# Reading the interface between a minibinder and a HIT family protein

The starting design is a 67-residue minibinder that rests its first and third helices against a HIT family protein from Xanthomonadales. All structures and binding outcomes here are computed rather than measured.

Starting binder: SNLGFTFNEIKNYILELYVQGKLDDVTEDEIIDELVENMGVSEDQEAEVRELVKAFLKVLREKQEAQ

Target: MSEFELDPRLAGDSVALADIGAIHVRAMVNAPWPWLVLIPCHPEAVELFDLPAALSAELWSLAYALGPILKREFGADKLNYGALGNVVSQLHLHVIARQVGDPGWPSPVWGRNEPELTPESAADRLLRLQHCLRLL

On binder helix 1, Asn8, Lys11, Asn12 and Glu16 make polar contacts, while Leu15, Tyr18 and Val19 cover a nonpolar patch around target Ala123, Leu126 and Leu127. Binder helix 3 meets the target around Pro119, Glu120 and Asp124. Each design modifies, and is compared with, the current lead, initially this starting binder.

## Design 1

Would the binder bind better or worse after p.Asn12Tyr?

Prediction: Worse, apparently. Binder Asn12 hydrogen-bonds to target Asn30 and the backbone of Gly12 and Asp13. Tyrosine touches the same region without those bonds, and binder Glu16 loses its salt bridge to target Arg26. The ring probably fits poorly where a small amide served.

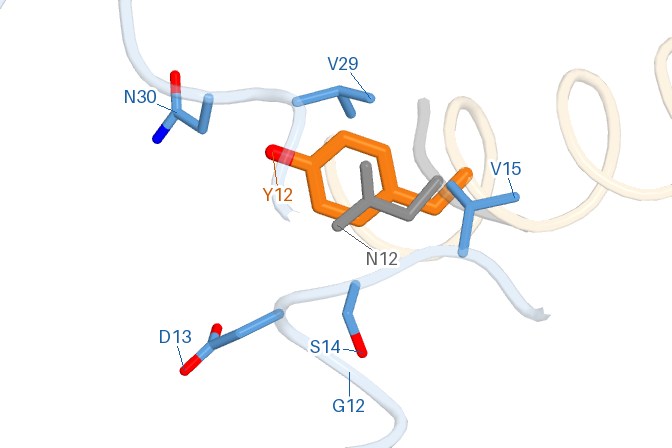
The p.Asn12Tyr site, with the old side chain gray, the new one orange, and target residues including Gly12, Asp13 and Asn30 blue. Each close-up shows one of several predicted models, with close polar atoms joined by dashes; a bond that most other predictions lack is treated as absent in the text.

## Design 2

In your opinion, does p.Tyr18Trp push affinity up or down?

Prediction: Neither direction, it seems. The larger ring keeps tyrosine's contacts with target Ala123 and Leu127 and reaches Leu126. Elsewhere, binder Lys63 gains a salt bridge to target Glu120, while binder Leu15 leaves target Ala122. These shifts may offset one another, and the lead keeps tyrosine.

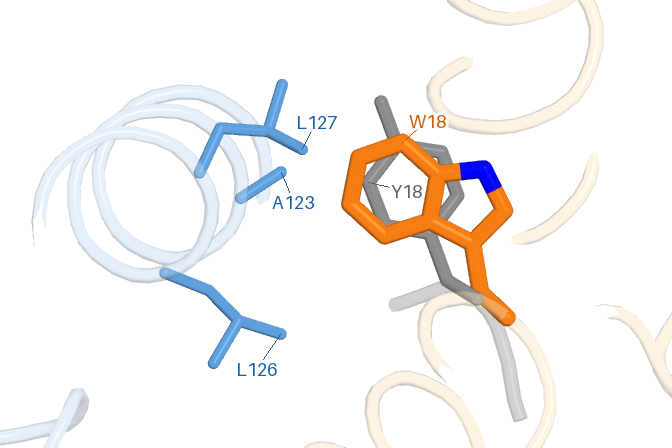
Substitution p.Tyr18Trp beside target Ala123, Leu126 and Leu127.

## Design 3

Does p.Lys63Arg reduce the binder's affinity for the target?

Prediction: Yes, affinity seems to decrease. On binder helix 3, arginine preserves the salt bridge to target Asp124 and the contact with Ala123, but no longer touches Glu120. Since the charge is unchanged, shape may be what favors lysine, which stays.

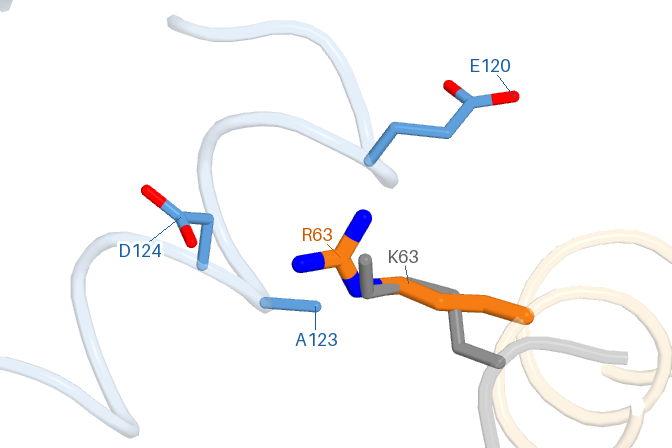
Substitution p.Lys63Arg with target Glu120, Ala123 and Asp124.

## Design 4

How would binding shift if the binder took on p.Val19Ala?

Prediction: It would likely weaken sharply. Binder Val19 nestles against target Leu17, Leu126 and Gln130, and its backbone hydrogen-bonds to that glutamine. The alanine design cannot be placed reliably on the target, plausibly because a methyl group leaves this hydrophobic site underfilled.

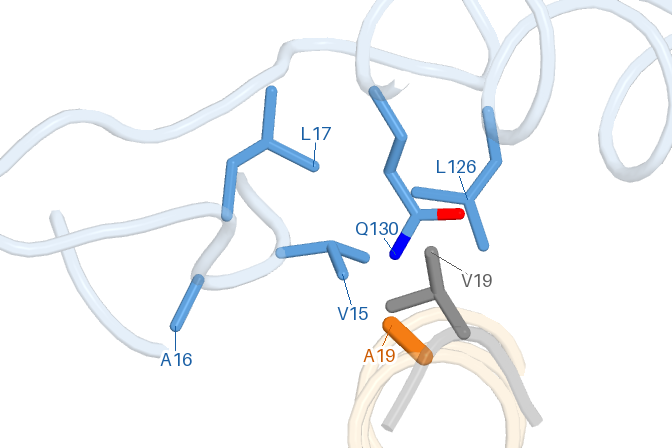
Substitution p.Val19Ala near target Leu17, Leu126 and Gln130.

## Design 5

What is p.Asn8Glu/p.Asn12Tyr/p.Leu15Lys likely to do to binding?

Prediction: Likely diminish it greatly. No dependable bound arrangement emerges, so explanations rest on the old contacts. Glutamate may repel target Glu116, which binder Asn8 hydrogen-bonded. Lysine would bring charge to target Ala122, Ala123 and Leu126, and the tyrosine was already unfavorable alone. Their shares of the loss cannot be separated.

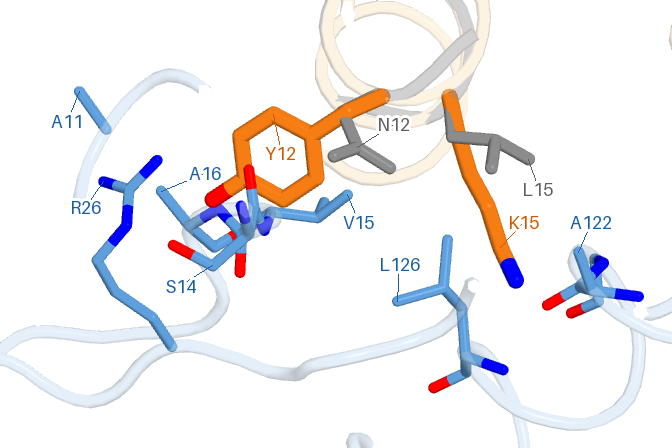
Substitutions p.Asn12Tyr/p.Leu15Lys laid onto the earlier design's pose, near target Ser14, Val15, Ala122 and Leu126.

## Design 6

Would p.Phe5Tyr/p.Asn8Arg disrupt binding to the target?

Prediction: No, it enhances binding, and this design becomes the current lead. Binder Arg8 still touches target Asn30 and replaces the hydrogen bond to Glu116 with a salt bridge. In a binder loop, Tyr5 grazes target Pro8, Arg9, Gly12 and Asp13, where phenylalanine had no lasting contact. Charge pairing is a plausible explanation, but neither substitution is tested alone.

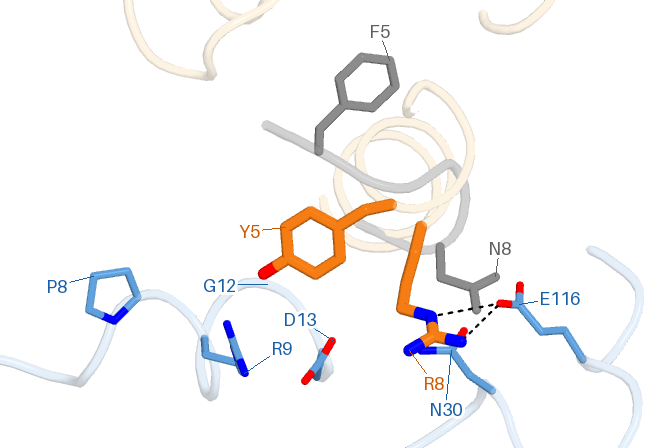
Substitutions p.Phe5Tyr/p.Asn8Arg with target Pro8, Arg9, Asn30 and Glu116.

## Design 7

Would binding be better or worse after p.Leu15Gly/p.Val19Ala?

Prediction: Far worse, with no trustworthy placement on the target. Both substitutions strip nonpolar bulk from around target Leu126, and glycine may also loosen binder helix 1. The alanine alone caused a large predicted loss earlier, so glycine's own cost is unknown.

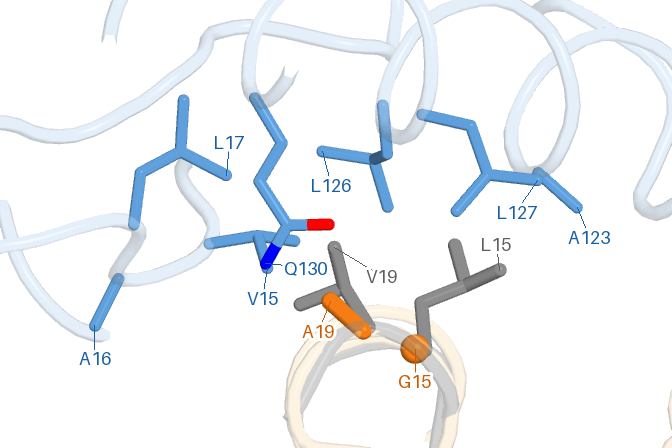
Substitutions p.Leu15Gly/p.Val19Ala laid onto the earlier design's pose, beside target Leu17, Ala123 and Leu126.

## Design 8

Would you expect p.Asn12Asp to move affinity up or down?

Prediction: Down, by a lot. In the current lead, Asn12 hydrogen-bonds to the backbone of target Gly12 and lies against Ser14 and Val15. With aspartate, the binder's position becomes uncertain. This side chain is similar in size but lacks the amide's hydrogen-bond donor and would bring negative charge near target Asp13; either could explain the loss.

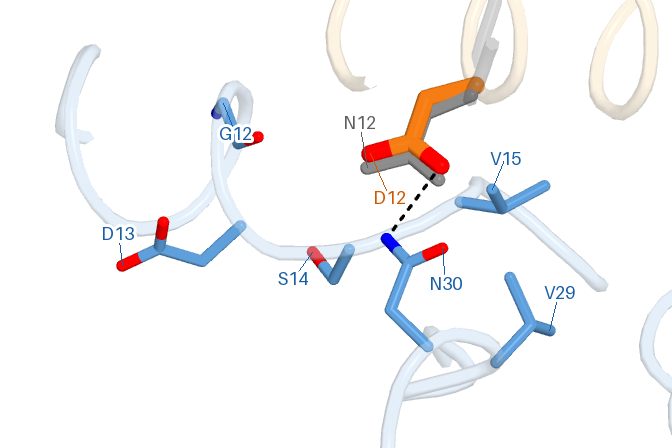
Substitution p.Asn12Asp among target Gly12, Asp13, Ser14 and Val15.

## Design 9

Does p.Arg8Pro/p.Ala47Glu lower affinity for the target?

Prediction: Yes, it seems to. Proline gives up the salt bridge to target Glu116, only brushes Asn30, and may distort binder helix 1. Binder position 47, on helix 3, has no persistent target contact in either form, making proline the likelier cause, though it is not isolated.

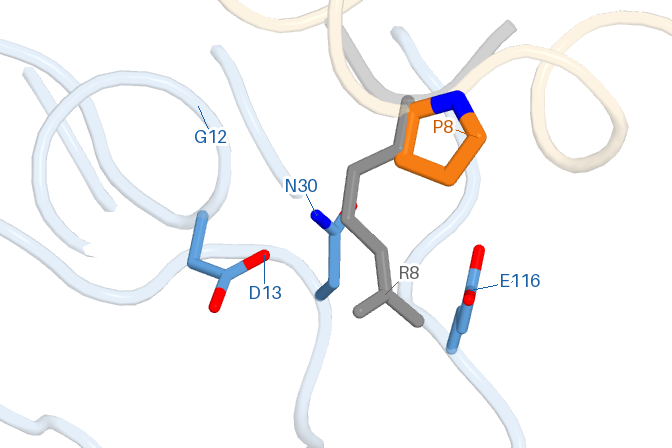
Substitution p.Arg8Pro near target Asp13, Asn30 and Glu116.

## Design 10

How would binding respond to p.Val19Ile?

Prediction: It would probably strengthen, making this the current lead. Isoleucine retains valine's contacts with target Leu17, Leu126 and Gln130, including the backbone hydrogen bond, and also reaches Leu127. Together with the alanine result, this suggests that the hydrophobic site rewards being filled more fully.

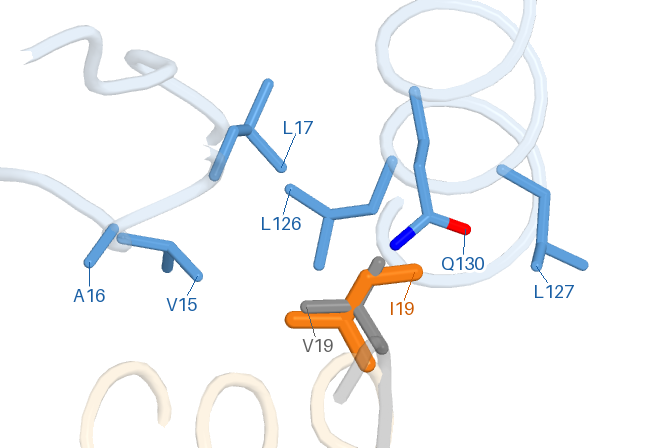
Substitution p.Val19Ile with target Leu17, Leu126, Leu127 and Gln130.

## Design 11

What is the likely effect of p.Arg8Leu/p.Lys11Arg/p.Leu60Ile on binding?

Prediction: Likely a decrease. In the current lead, Arg8 forms salt bridges with target Asp13 and Glu116; leucine touches target Asn30 and Glu116 but cannot pair charges. Binder position 11 also loses its bridge to target Glu116, although arginine adds hydrogen bonds to target Asn30 and the Val29 backbone. Binder position 60 skims target Pro119 and Ala123 either way. The lost charge pairing may outweigh the gains.

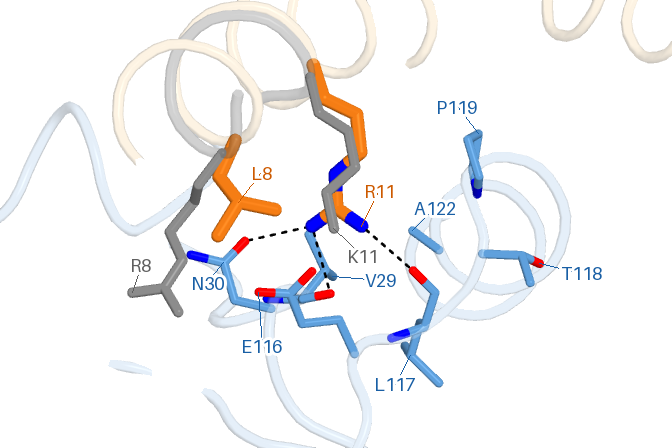
Substitutions p.Arg8Leu/p.Lys11Arg beside target Val29, Asn30, Glu116 and Leu117.

## Design 12

Would p.Met39Phe/p.Val59Ile interfere with binding?

Prediction: No, binding looks undisturbed. Binder loop position 39 stays out of the interface, and binder Ile59 meets target Glu120 as valine did, so the added bulk finds no new partner. Neither substitution is carried forward.

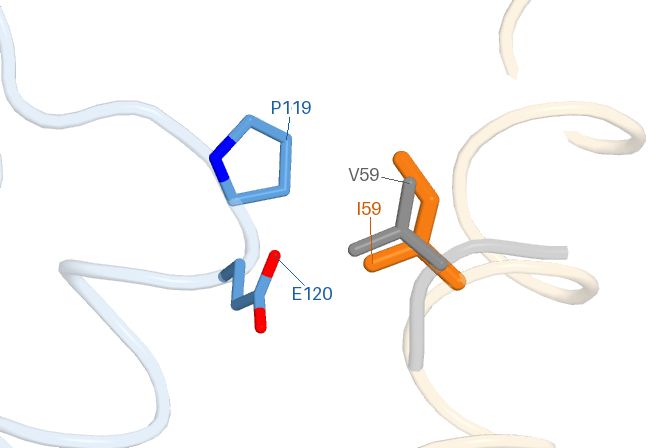
Substitution p.Val59Ile next to target Pro119 and Glu120.

## Design 13

Would the current lead, now carrying Ile19, bind better or worse after p.Asn12Asp?

Prediction: Much worse, apparently. Asparagine still bonds to the backbone of target Gly12, whereas aspartate again yields no convincing complex. Fuller hydrophobic contact farther along the helix seems unable to compensate for a mismatch here.

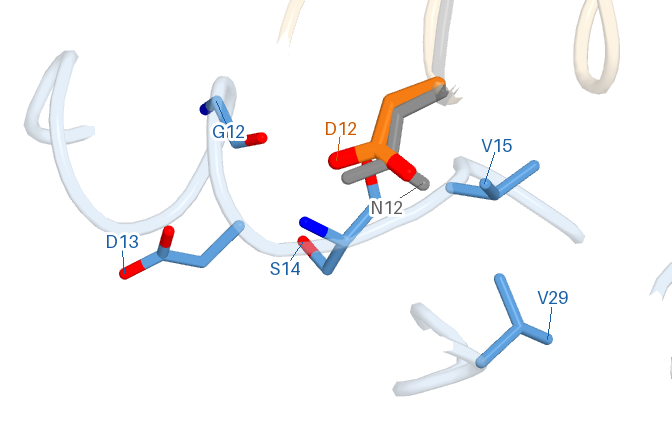
Substitution p.Asn12Asp laid onto the earlier design's pose, near target Gly12, Asp13 and Val15.

## Design 14

Which way do you think p.Phe7Lys/p.Tyr18Phe/p.Ser42Pro pushes affinity?

Prediction: Up, and all three substitutions enter the current lead. Binder Phe18 lies against target Ala123 and Leu127 as tyrosine did, suggesting that the hydroxyl is dispensable. Binder positions 7 (helix 1) and 42 (a loop) make no sustained target contact before or after. Binder Gln67 gains contact with target Leu127, while binder Lys63 leaves target Ala123. These contacts do not clearly explain the gain or single out a substitution.

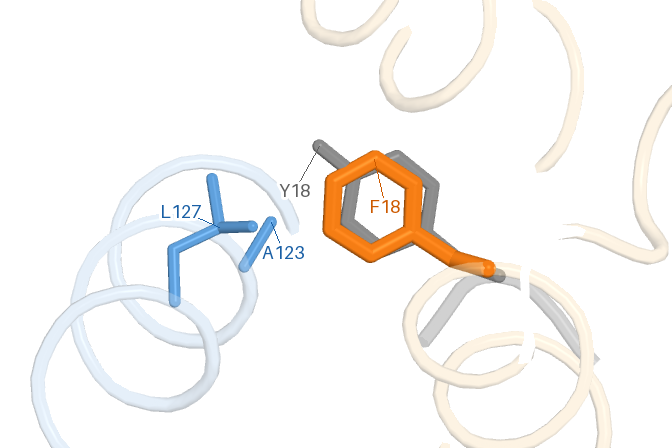
Substitution p.Tyr18Phe beside target Ala123 and Leu127.

## Design 15

Does p.Leu35Ser/p.Val59Ile/p.Glu62Lys reduce affinity?

Prediction: No, affinity seems steady, and the current lead stands. Binder positions 35 (helix 2) and 62 (helix 3) remain outside the interface, while Ile59 keeps valine's contacts with target Pro119 and Glu120. Binder Asn12 gains a hydrogen bond to target Asn30, perhaps balancing losses at binder Lys11 and Leu15.

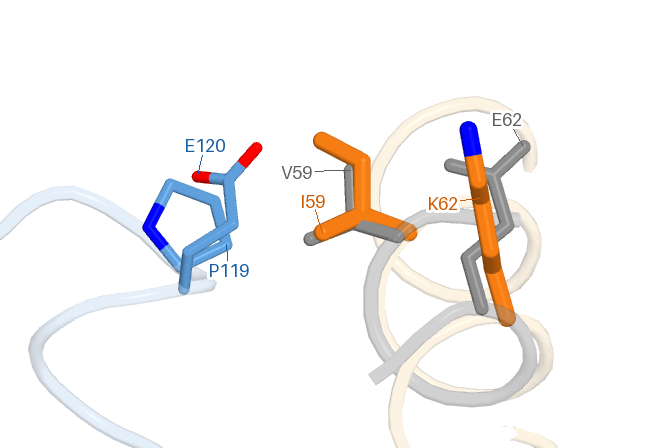
Substitutions p.Val59Ile/p.Glu62Lys with target Pro119 and Glu120.

## Design 16

How would binding change with p.Lys11Glu/p.Glu16Ala?

Prediction: It would likely weaken. Binder Lys11 pairs with target Glu116 and bonds to the Leu117 backbone; glutamate instead sets like charges side by side. Binder Ala16 only grazes target Val15, losing the salt bridge to target Arg26 and the hydrogen bond to the target's Ala16 backbone. Both substitutions may contribute.

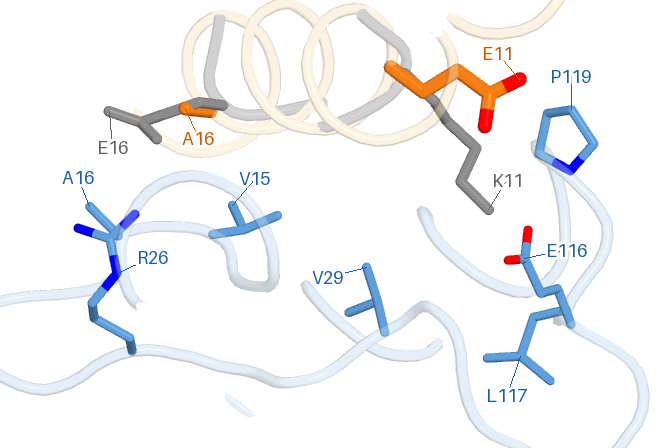
Substitutions p.Lys11Glu/p.Glu16Ala near target Ala16, Arg26, Glu116 and Leu117.

## What this target wants from a binder

The best design overall is design 14, carrying p.Phe5Tyr/p.Phe7Lys/p.Asn8Arg/p.Tyr18Phe/p.Val19Ile/p.Ser42Pro. It is predicted to bind far better than the start, with a confidently modelled interface.

Final binder: SNLGYTKREIKNYILELFIQGKLDDVTEDEIIDELVENMGVPEDQEAEVRELVKAFLKVLREKQEAQ

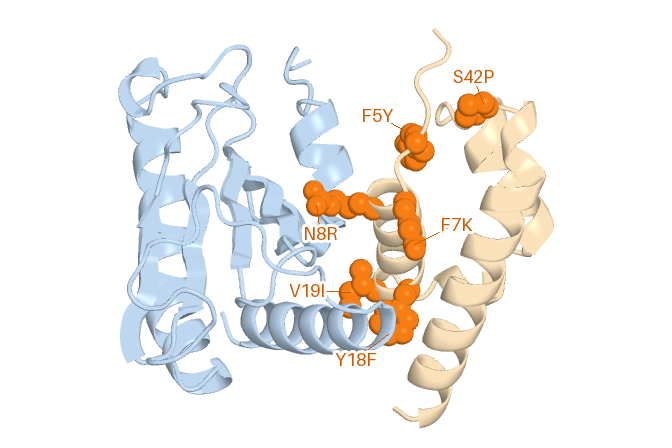
The final complex, with the target pale blue, the binder pale orange, and side chains that differ from the start as orange spheres.

The predictions favor an interface carried mainly by binder helix 1. Its nonpolar part uses Leu15, an aromatic ring at 18 and Ile19 to cover the patch around target Leu17, Ala123, Leu126 and Leu127. Isoleucine at 19 is the only gain traced to a single substitution.

In the polar part, they favor a small neutral amide at binder position 12 and complementary charges around it: binder Arg8 with target Asp13 and Glu116, binder Lys11 with target Glu116, and binder Glu16 with target Arg26. The evidence for these charges comes from combined substitutions. Binder helix 3 adds support through Phe56, valine or isoleucine at 59, and lysine rather than arginine at 63, opposite target Asp124.

The predictions argue against aspartate or tyrosine at binder position 12 and alanine at 19. Less directly, they also disfavor glycine or lysine at 15, and giving up the salt bridges at 8, 11 and 16.